# A nanobody against a phage head-tail connector protein

The target is a phage gp6-like head-tail connector protein from Eubacteriales, possibly one domain of a longer chain. Its binding site is mostly helical, with a few loop residues, and mixes hydrophobic and charged side chains.

Target sequence: MKVSEIEEMYLIDYLRLDDPEEAEKREIGIALVSAREYVKTYTGLSEEEIDQHEDITIAVCILVADMFENKSLYLDYKSKETNKTVEAILGMHSVNLI

The binder is a 120-residue nanobody that meets this site with its framework and its three variable loops, CDR1, CDR2 and CDR3.

Starting sequence: QVQLVESGGGLVQAGGSLRLSCAASGFTSHIFLMNWFRRAPGKEREFVAAILEGDGKTFYTDSVQGRFTISRDHAKNTVSLQMNSLRPEDTAVYYCAANTFYNRKLSEYWGQGTRVTVSA

This is the structural model for those sequences.
């Protein structure tokens, strides 16, 4: 499954948000957009290049869960400990040499 | 007490196969993702494979696609990694990991690792 193929209902199912309210559905949708943008910034890859690496889909799923936990559309990657699975995946694909 | 225990590592010749296993115990929260990482000497951790709870979708890093297969046994609460067509560059310590999500809390757990050595 590619990053561009992720659907909100798929995320709702794997997080087991039984009968989510409309606000929660909206939070997941916004988190998905934010997670995709985070990945683009972190890696420096285009959307097409991201879709070439299906393992990045795992990173996006975890980022959505993290953003949903914190009710935050933004990760401050200088001051917040990032999930080690996300760091490992995104670091493998990053063209940013920081 | 939450534990992940890897097993099945060892020495194998290139072209051979190994099956790694990871037993998860003590988990009371929903595990939505189980995955394998590896760390080769002098390198950073590398994602290898993941399996999602529910529909059982699997994901692989490019370098292992078509050679490795991740699977999960829900009854035994274990995850396995079947590694075929092994190469010397697959030599690493392999770690099992689990991600849980419950009451809006994401948590990540790691095992101690099992060593895999692939000789030329």
């Amino acid at each position: 499954m590619k990053v561009s193929e992720i659907e909100e209902m798929y995320l709702i199912d794997y997080l087991r948000l039984d009968d989510p309210e409309e606000a929660e559905k909206r939070e997941i949708g916004i988190a998905l957009v934010s997670a995709r943008e985070y990945v683009k910034t972190y890696t420096g890859l285009s959307e097409e290049e991201i879709d070439q690496h299906e393992d990045i889909t795992i990173a996006v799923c975890i980022l959505v869960a993290d953003m949903f936990e914190n009710k935050s559309l933004y990760l401050d990657y200088k001051s917040k400990e990032t999930n080690k699975t996300v760091e490992a995946i995104l670091g493998m694909h990053s063209v940013n040499l920081i | 007490q939450v534990q992940l225990v890897e097993s099945g590592g060892g020495l194998v010749q290139a072209g051979g196969s190994l099956r790694l296993s990871c037993a998860a115990s003590g988990f009371t929260s929903h595990i939505f993702l189980m995955n394998w990482f590896r760390r080769a000497p002098g390198k950073e951790r590398e994602f290898v494979a993941a399996i999602l709870e529910g529909d059982g979708k699997t994901f692989y890093t490019d370098s292992v696609q078509g050679r490795f297969t991740i699977s999960r046994d829900h009854a035994k609460n274990t995850v396995s990694l079947q590694m075929n067509s092994l190469r010397p560059e697959d030599t690493a310590v392999y770690y099992c990991a689990a991600n849980t999500f419950y009451n809006r809390k994401l948590s990540e757990y790691w095992g101690q690792g099992t060593r895999v050595t692939v000789s030329a």

Residues are numbered sequentially along each chain, not by an antibody scheme. Each design makes one swap in the template, the best design so far, and replaces it only if predicted to be better. All structures and outcomes here are computed predictions, with no experiment behind them.

## CDR1 and CDR2 around target Tyr14

What does Gly54His do in CDR2? It gives a better predicted binder. Glycine has no side chain and makes no lasting contact, whereas histidine rests against target Asp13 and Tyr14. Its ring probably helps by covering surface that was unused, and this design becomes the template.

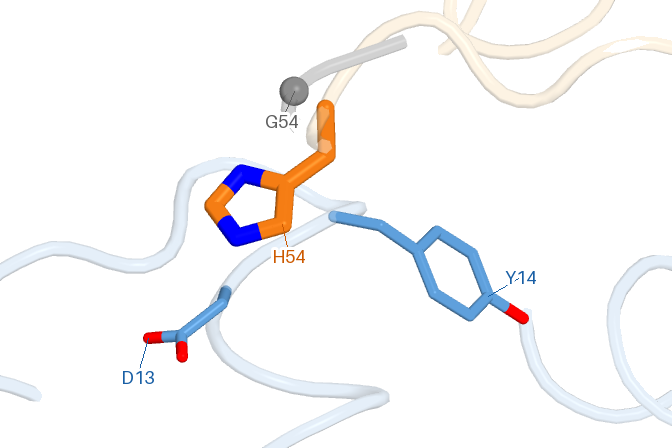
Gly54His beside target Asp13 and Tyr14, with the old residue in gray, the new one in orange and the target's residues in blue. In every panel, a dashed line is a polar contact in that particular model; only those that persist from model to model count as bonds in the text.

How does Leu52Met, in the same loop, fare? The modelled interface improves, and the swap is kept. Leucine touches target Tyr10 and Ile58; methionine keeps Tyr10 and trades Ile58 for Tyr14, while binder Lys57 leaves target Met1. A flexible, unbranched chain may settle more easily against the two tyrosines.

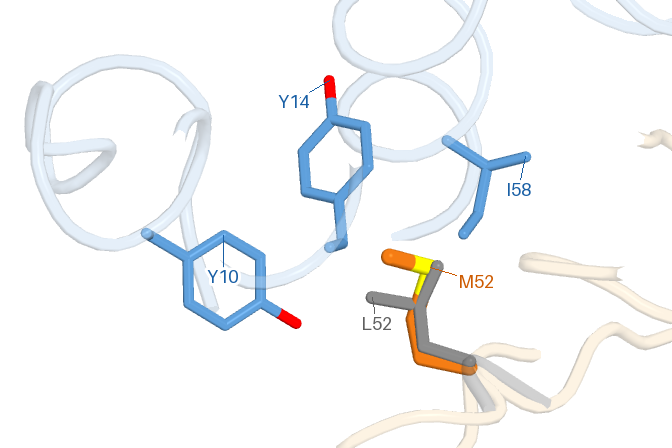
Leu52Met with target Tyr10, Tyr14 and Ile58.

What follows from Phe32Ile in CDR1? Predicted affinity is higher. Isoleucine holds on to target Tyr14 and meets Leu15 in place of Ile62. Binder Met52 shifts from target Tyr10 to Cys61, and binder Leu106 gains target Ala65, although hydrogen bonds to target Asn83 and the Lys84 backbone are lost. The smaller side chain may let the surfaces seat better. The template now carries Phe32Ile/Leu52Met/Gly54His.

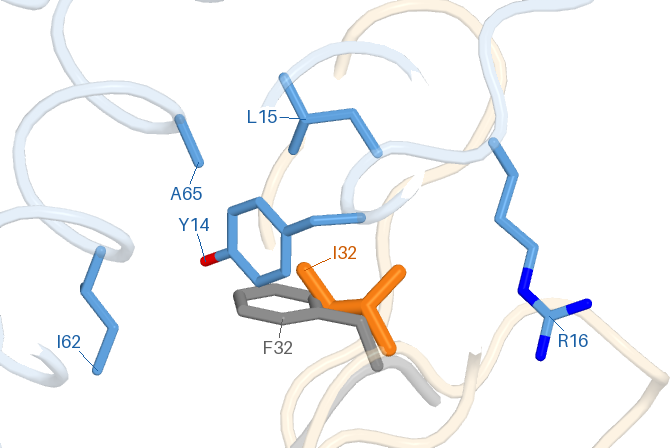
Phe32Ile among target Tyr14, Leu15, Arg16, Ile62 and Ala65.

## CDR3 around target Phe68 and Glu69

What is the effect of Arg104Ile? It is expected to hurt, and is dropped. Arginine forms a salt bridge with target Glu27, hydrogen-bonds to the Phe68 backbone and lies against Phe68 and Lys71. Isoleucine keeps only the packing with Phe68. The polar bonds seem worth more than relief from the nearby positive charge of Lys71.

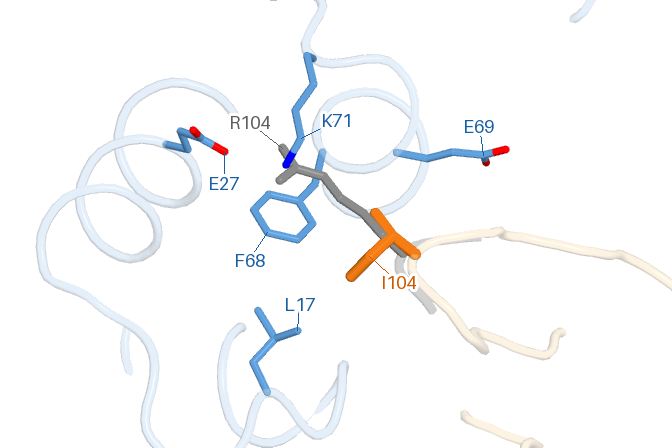
Arg104Ile with target Glu27, Phe68 and Lys71.

Does Lys105Arg change the prediction? Predicted affinity is about the same, so the template stands. Both side chains lean on target Glu69, and since both are long and positive, they plausibly suit this acidic neighbor equally well.

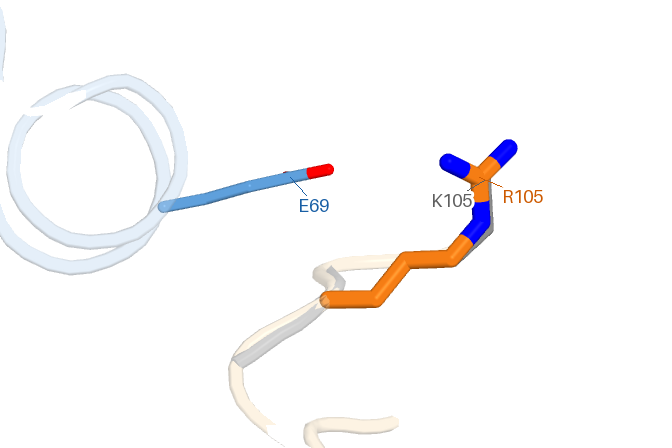
Lys105Arg next to target Glu69.

How does Phe101Val compare with the template? The modelled interface holds level, and phenylalanine stays. Its ring touches target Leu15, Ala65 and Phe68, while valine touches Glu69 instead. The salt bridge from binder Arg104 is among the losses, but gains include contact between binder Met52 and target Ile58 and a hydrogen bond from binder Asn99 to target Asn83. These changes may offset one another.

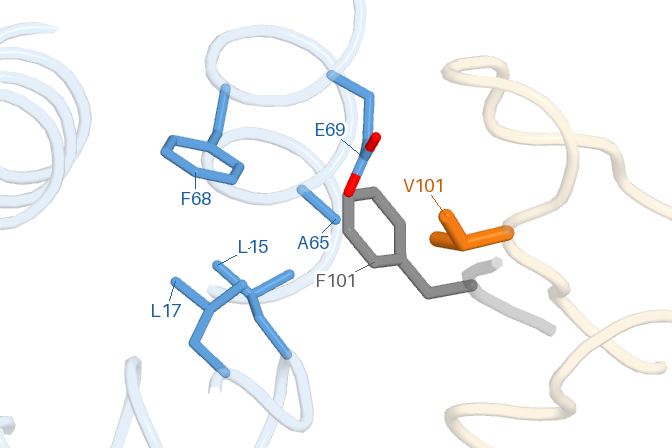
Phe101Val among target Leu15, Ala65, Phe68 and Glu69.

## The end of CDR2 near target Ile58

What happens with Phe59Pro? The design is a poorer predicted binder and is set aside. Phenylalanine spans target Met1, Glu54, Thr57 and Ile58, of which proline reaches only Glu54 and Ile58. Binder Ala50, Met52 and Asp55 also lose packing. The missing aromatic ring, proline's constraint on the backbone, or both may loosen CDR2.

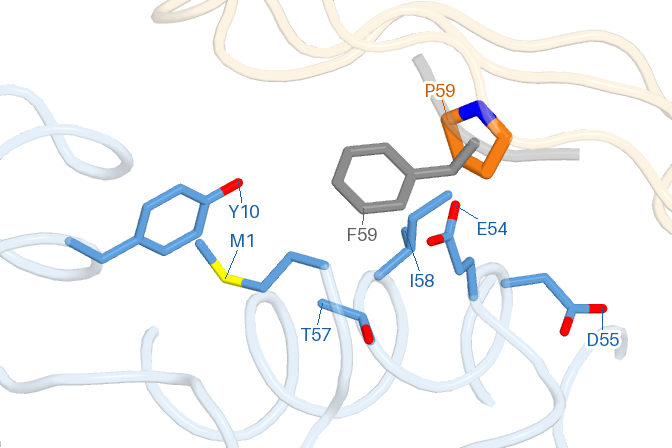
Phe59Pro with target Met1, Glu54, Thr57 and Ile58.

## Along CDR3 and the edge of CDR1

Where does Phe101Gly in CDR3 leave the design? Predicted affinity is much lower, so the swap is discarded. The contacts with target Leu15, Ala65 and Phe68 disappear, and glycine makes no steady ones in their place. Binder Leu33 and Phe47 also come away from target Ile58. Since valine is tolerated, the position seems to need some hydrophobic bulk or a less flexible backbone, though not necessarily a ring.

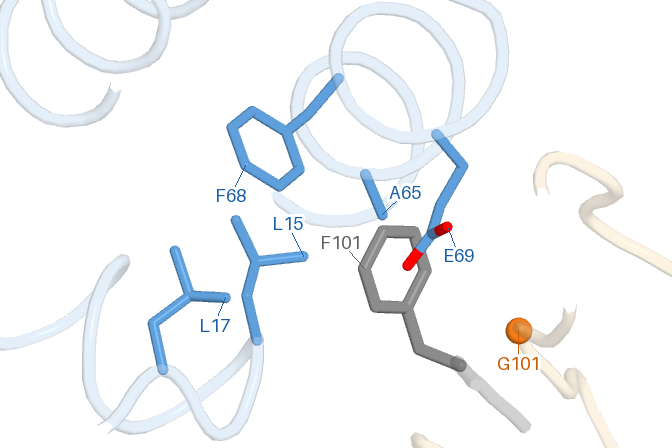
Phe101Gly among target Leu15, Ala65, Phe68 and Glu69.

What about Asn99Leu, also in CDR3? It is expected neither to help nor to hurt, and is not kept. In the template, asparagine only grazes target Ile62, Asn83 and Thr85. Leucine makes firmer hydrophobic contact with Ile62, apparently too small a gain to matter.

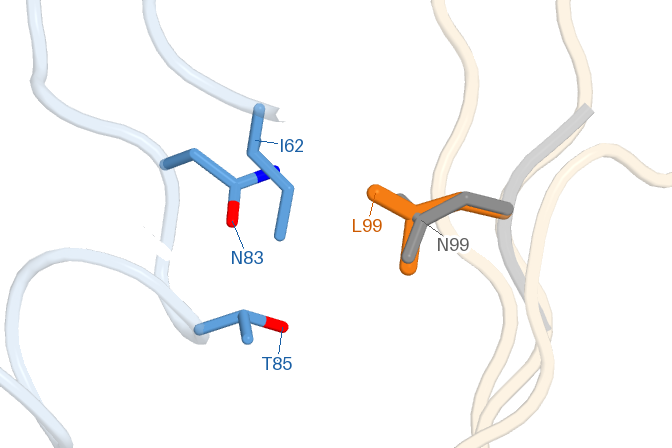
Asn99Leu with target Ile62, Asn83 and Thr85.

Does Ser29Gly in CDR1 make a difference? The design is about as good a predicted binder as the template, which is retained. Neither residue touches the target consistently, which probably explains the tolerance. Elsewhere, binder Glu108 gains hydrogen bonds to the target backbone and binder Leu33 loses target Ile58.

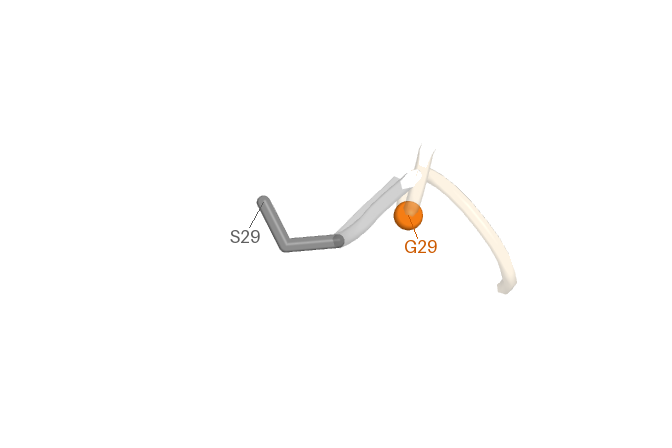
Ser29Gly, with no target residue near enough to be drawn.

How does Glu108Arg, late in CDR3, turn out? The modelled interface deteriorates sharply, and glutamate stays. Glutamate hydrogen-bonds to target Asn83 and Thr85. Arginine keeps a bond to Thr85, trades Asn83 for the Glu81 backbone and lies along Lys84. It still has partners, so charge is a likely cause: a positive group replaces a negative one where target Lys84 and binder Arg45 already sit close together.

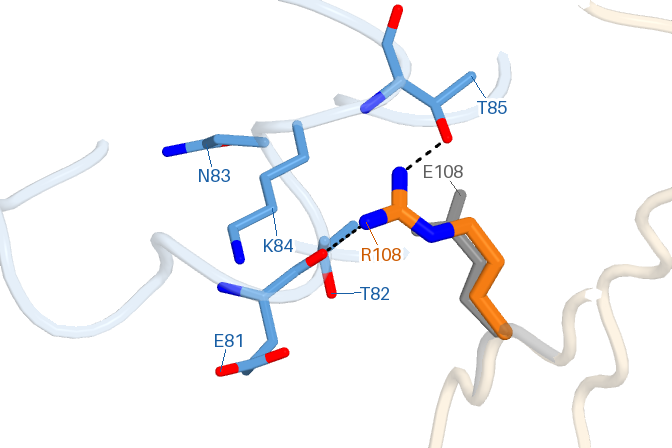
Glu108Arg beside target Glu81, Asn83, Lys84 and Thr85.

## CDR2 around target Tyr10 and Met1

What comes of Asp55Met in the binder? This is a far poorer predicted binder, and it is not carried forward. Aspartate both touches target Tyr10 and hydrogen-bonds to it. Methionine loses that bond and spreads over target Tyr10, Asp13 and Tyr14, while binder His54 loses both tyrosines. The new side chain appears to sacrifice a polar bond only to compete for surface its neighbor already covers.

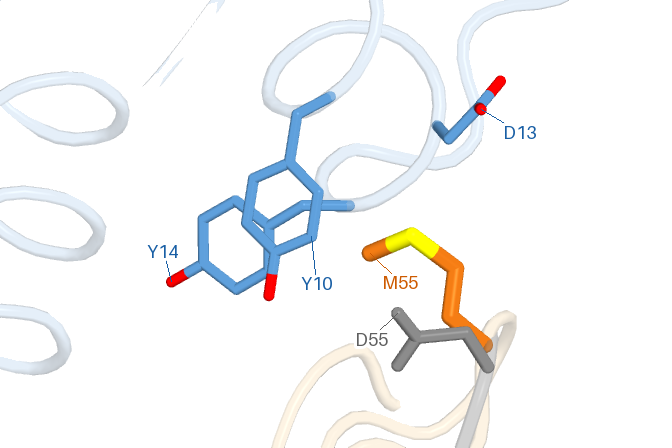
Asp55Met with target Tyr10, Asp13 and Tyr14.

How does the interface respond to Lys57Leu? Predicted affinity hardly moves, and the template keeps lysine. Lysine rests on target Tyr10, whereas leucine turns to target Met1. One packing contact seems to substitute for the other.

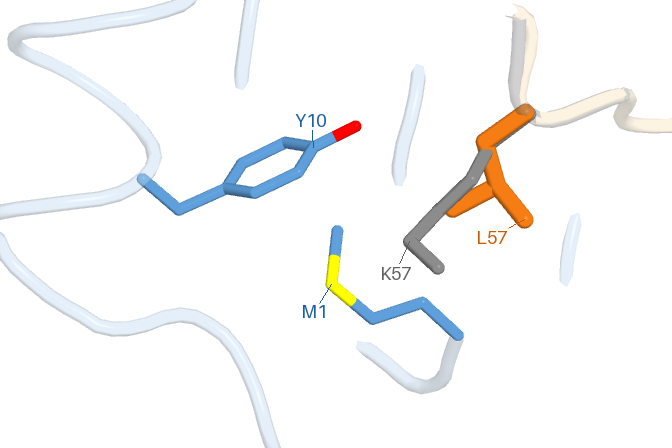
Lys57Leu near target Met1 and Tyr10.

What does His54Phe bring? The modelled interface is no better and no worse, so histidine remains. Both rings cover target Tyr10, Asp13 and Tyr14, and binder Leu33 adds a contact with Tyr14. This suggests that histidine contributes mainly through its flat shape and less through its polar nitrogens.

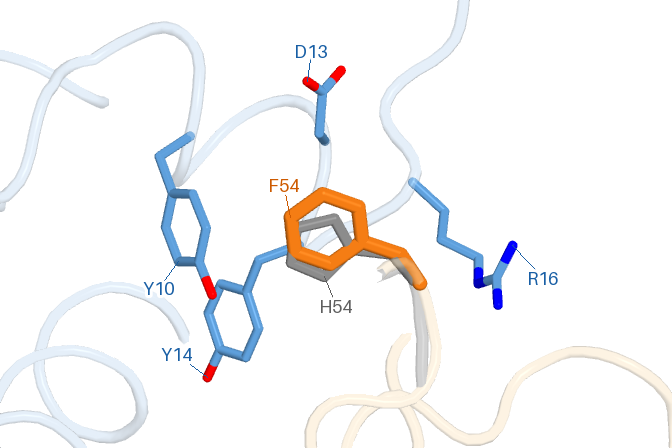
His54Phe against target Tyr10, Asp13 and Tyr14.

And how does Lys57Trp fare? The swap is expected to hurt and is left out. Like leucine, tryptophan exchanges target Tyr10 for Met1, so that exchange alone cannot explain the result. Here binder Ile32 also loses target Leu15, and binder Leu33 and Phe47 lose target Ile58. Despite some gains elsewhere, the bulky ring may shift how the nanobody sits.

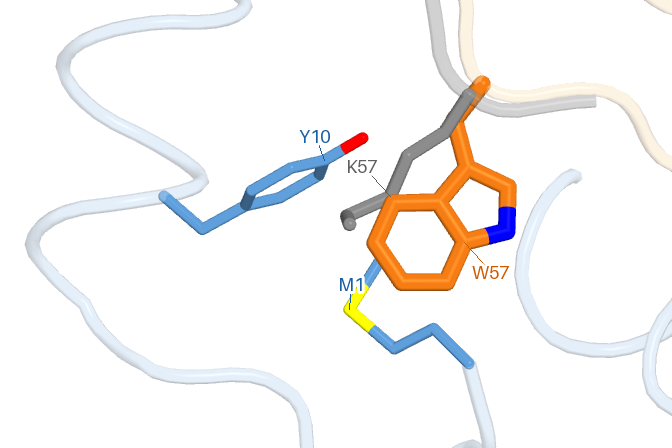
Lys57Trp near target Met1 and Tyr10.

Does Thr58Arg alter anything? Predicted affinity is essentially unchanged, as is the template. Threonine and arginine each just brush target Glu54. No salt bridge forms, so a nearby acid is evidently not enough to reward a new positive charge.

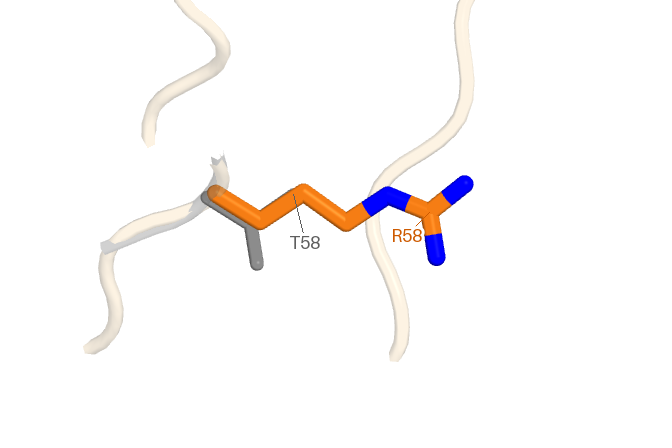
Thr58Arg, with no target residue close enough to appear.

## CDR3 near target Thr85

What is the result of Asn99His? It makes a comparable predicted binder and is not adopted. Histidine replaces asparagine's glancing contacts with packing against target Thr85. Binder Ile32 gains target Arg16, while binder Arg104 stops packing against target Lys71. Taken with the leucine result, this suggests that little depends on the side chain at binder position 99.

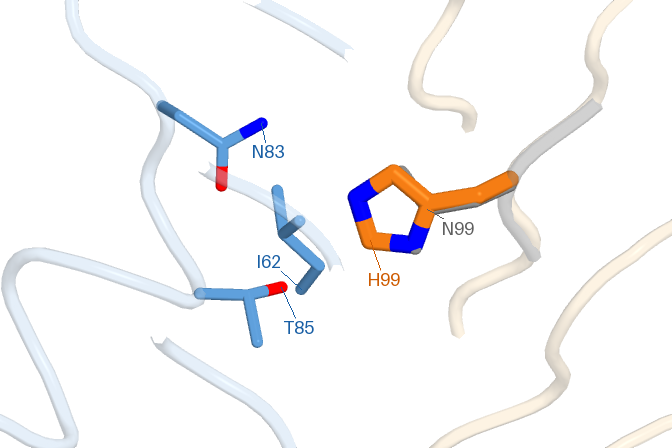
Asn99His with target Ile62, Asn83 and Thr85.

## CDR2 near target Asp13

How does His54Pro compare? The modelled interface deteriorates, so the template stands. Histidine reaches target Tyr10, Asp13 and Tyr14, but proline reaches only Tyr14. Binder Ile32 gains a backbone hydrogen bond to that tyrosine, yet some packing with target Met1, Leu15 and Ile58 is lost. The results for glycine, histidine, phenylalanine and proline all fit a preference for a broad aromatic face here.

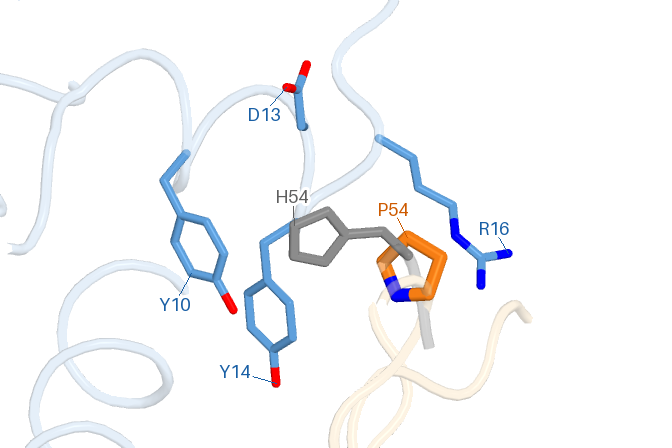
His54Pro with target Tyr10, Asp13 and Tyr14.

## The whole interface

The best design overall is Phe32Ile/Leu52Met/Gly54His. It is a far better predicted binder than the start, and its interface is modelled with confidence.

Final sequence: QVQLVESGGGLVQAGGSLRLSCAASGFTSHIILMNWFRRAPGKEREFVAAIMEHDGKTFYTDSVQGRFTISRDHAKNTVSLQMNSLRPEDTAVYYCAANTFYNRKLSEYWGQGTRVTVSA

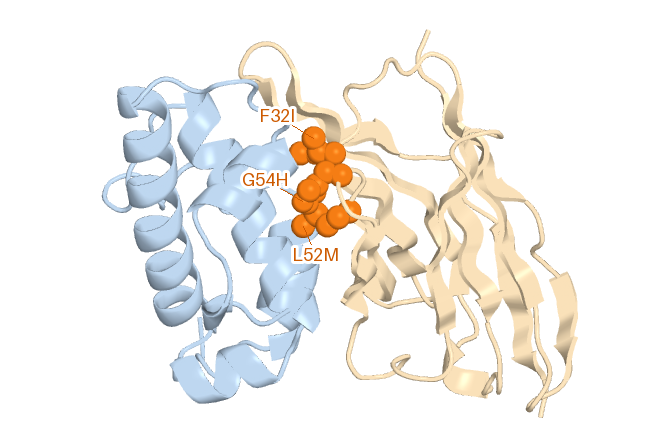
The final complex, with the target in pale blue, the binder in pale orange and the side chains of Phe32Ile/Leu52Met/Gly54His as orange spheres.

The predictions favor a binder that fits closely over target Tyr10, Asp13, Tyr14 and Leu15. That means an aromatic ring at binder position 54, flexible methionine at 52 and isoleucine in preference to phenylalanine at 32. They also favor keeping the binder's broad Phe59 and a hydrophobic side chain at 101, where valine does about as well as phenylalanine. Framework Phe37 and Phe47 cover target Thr85, Ala88 and Ile89 between them, though no swap tests their importance.

Among polar contacts, the predictions favor binder Asp55 bonding to target Tyr10, binder Arg104 pairing with target Glu27, and binder Glu108 bonding to target Asn83 and Thr85. Binder positions 29, 58, 99 and 105 tolerate the swaps tried, and 57 accepts leucine. The changes to avoid in the binder, all expected to hurt, are proline at 54 or 59, tryptophan at 57 and isoleucine at 104, and above all methionine at 55, glycine at 101 and charge reversal at 108.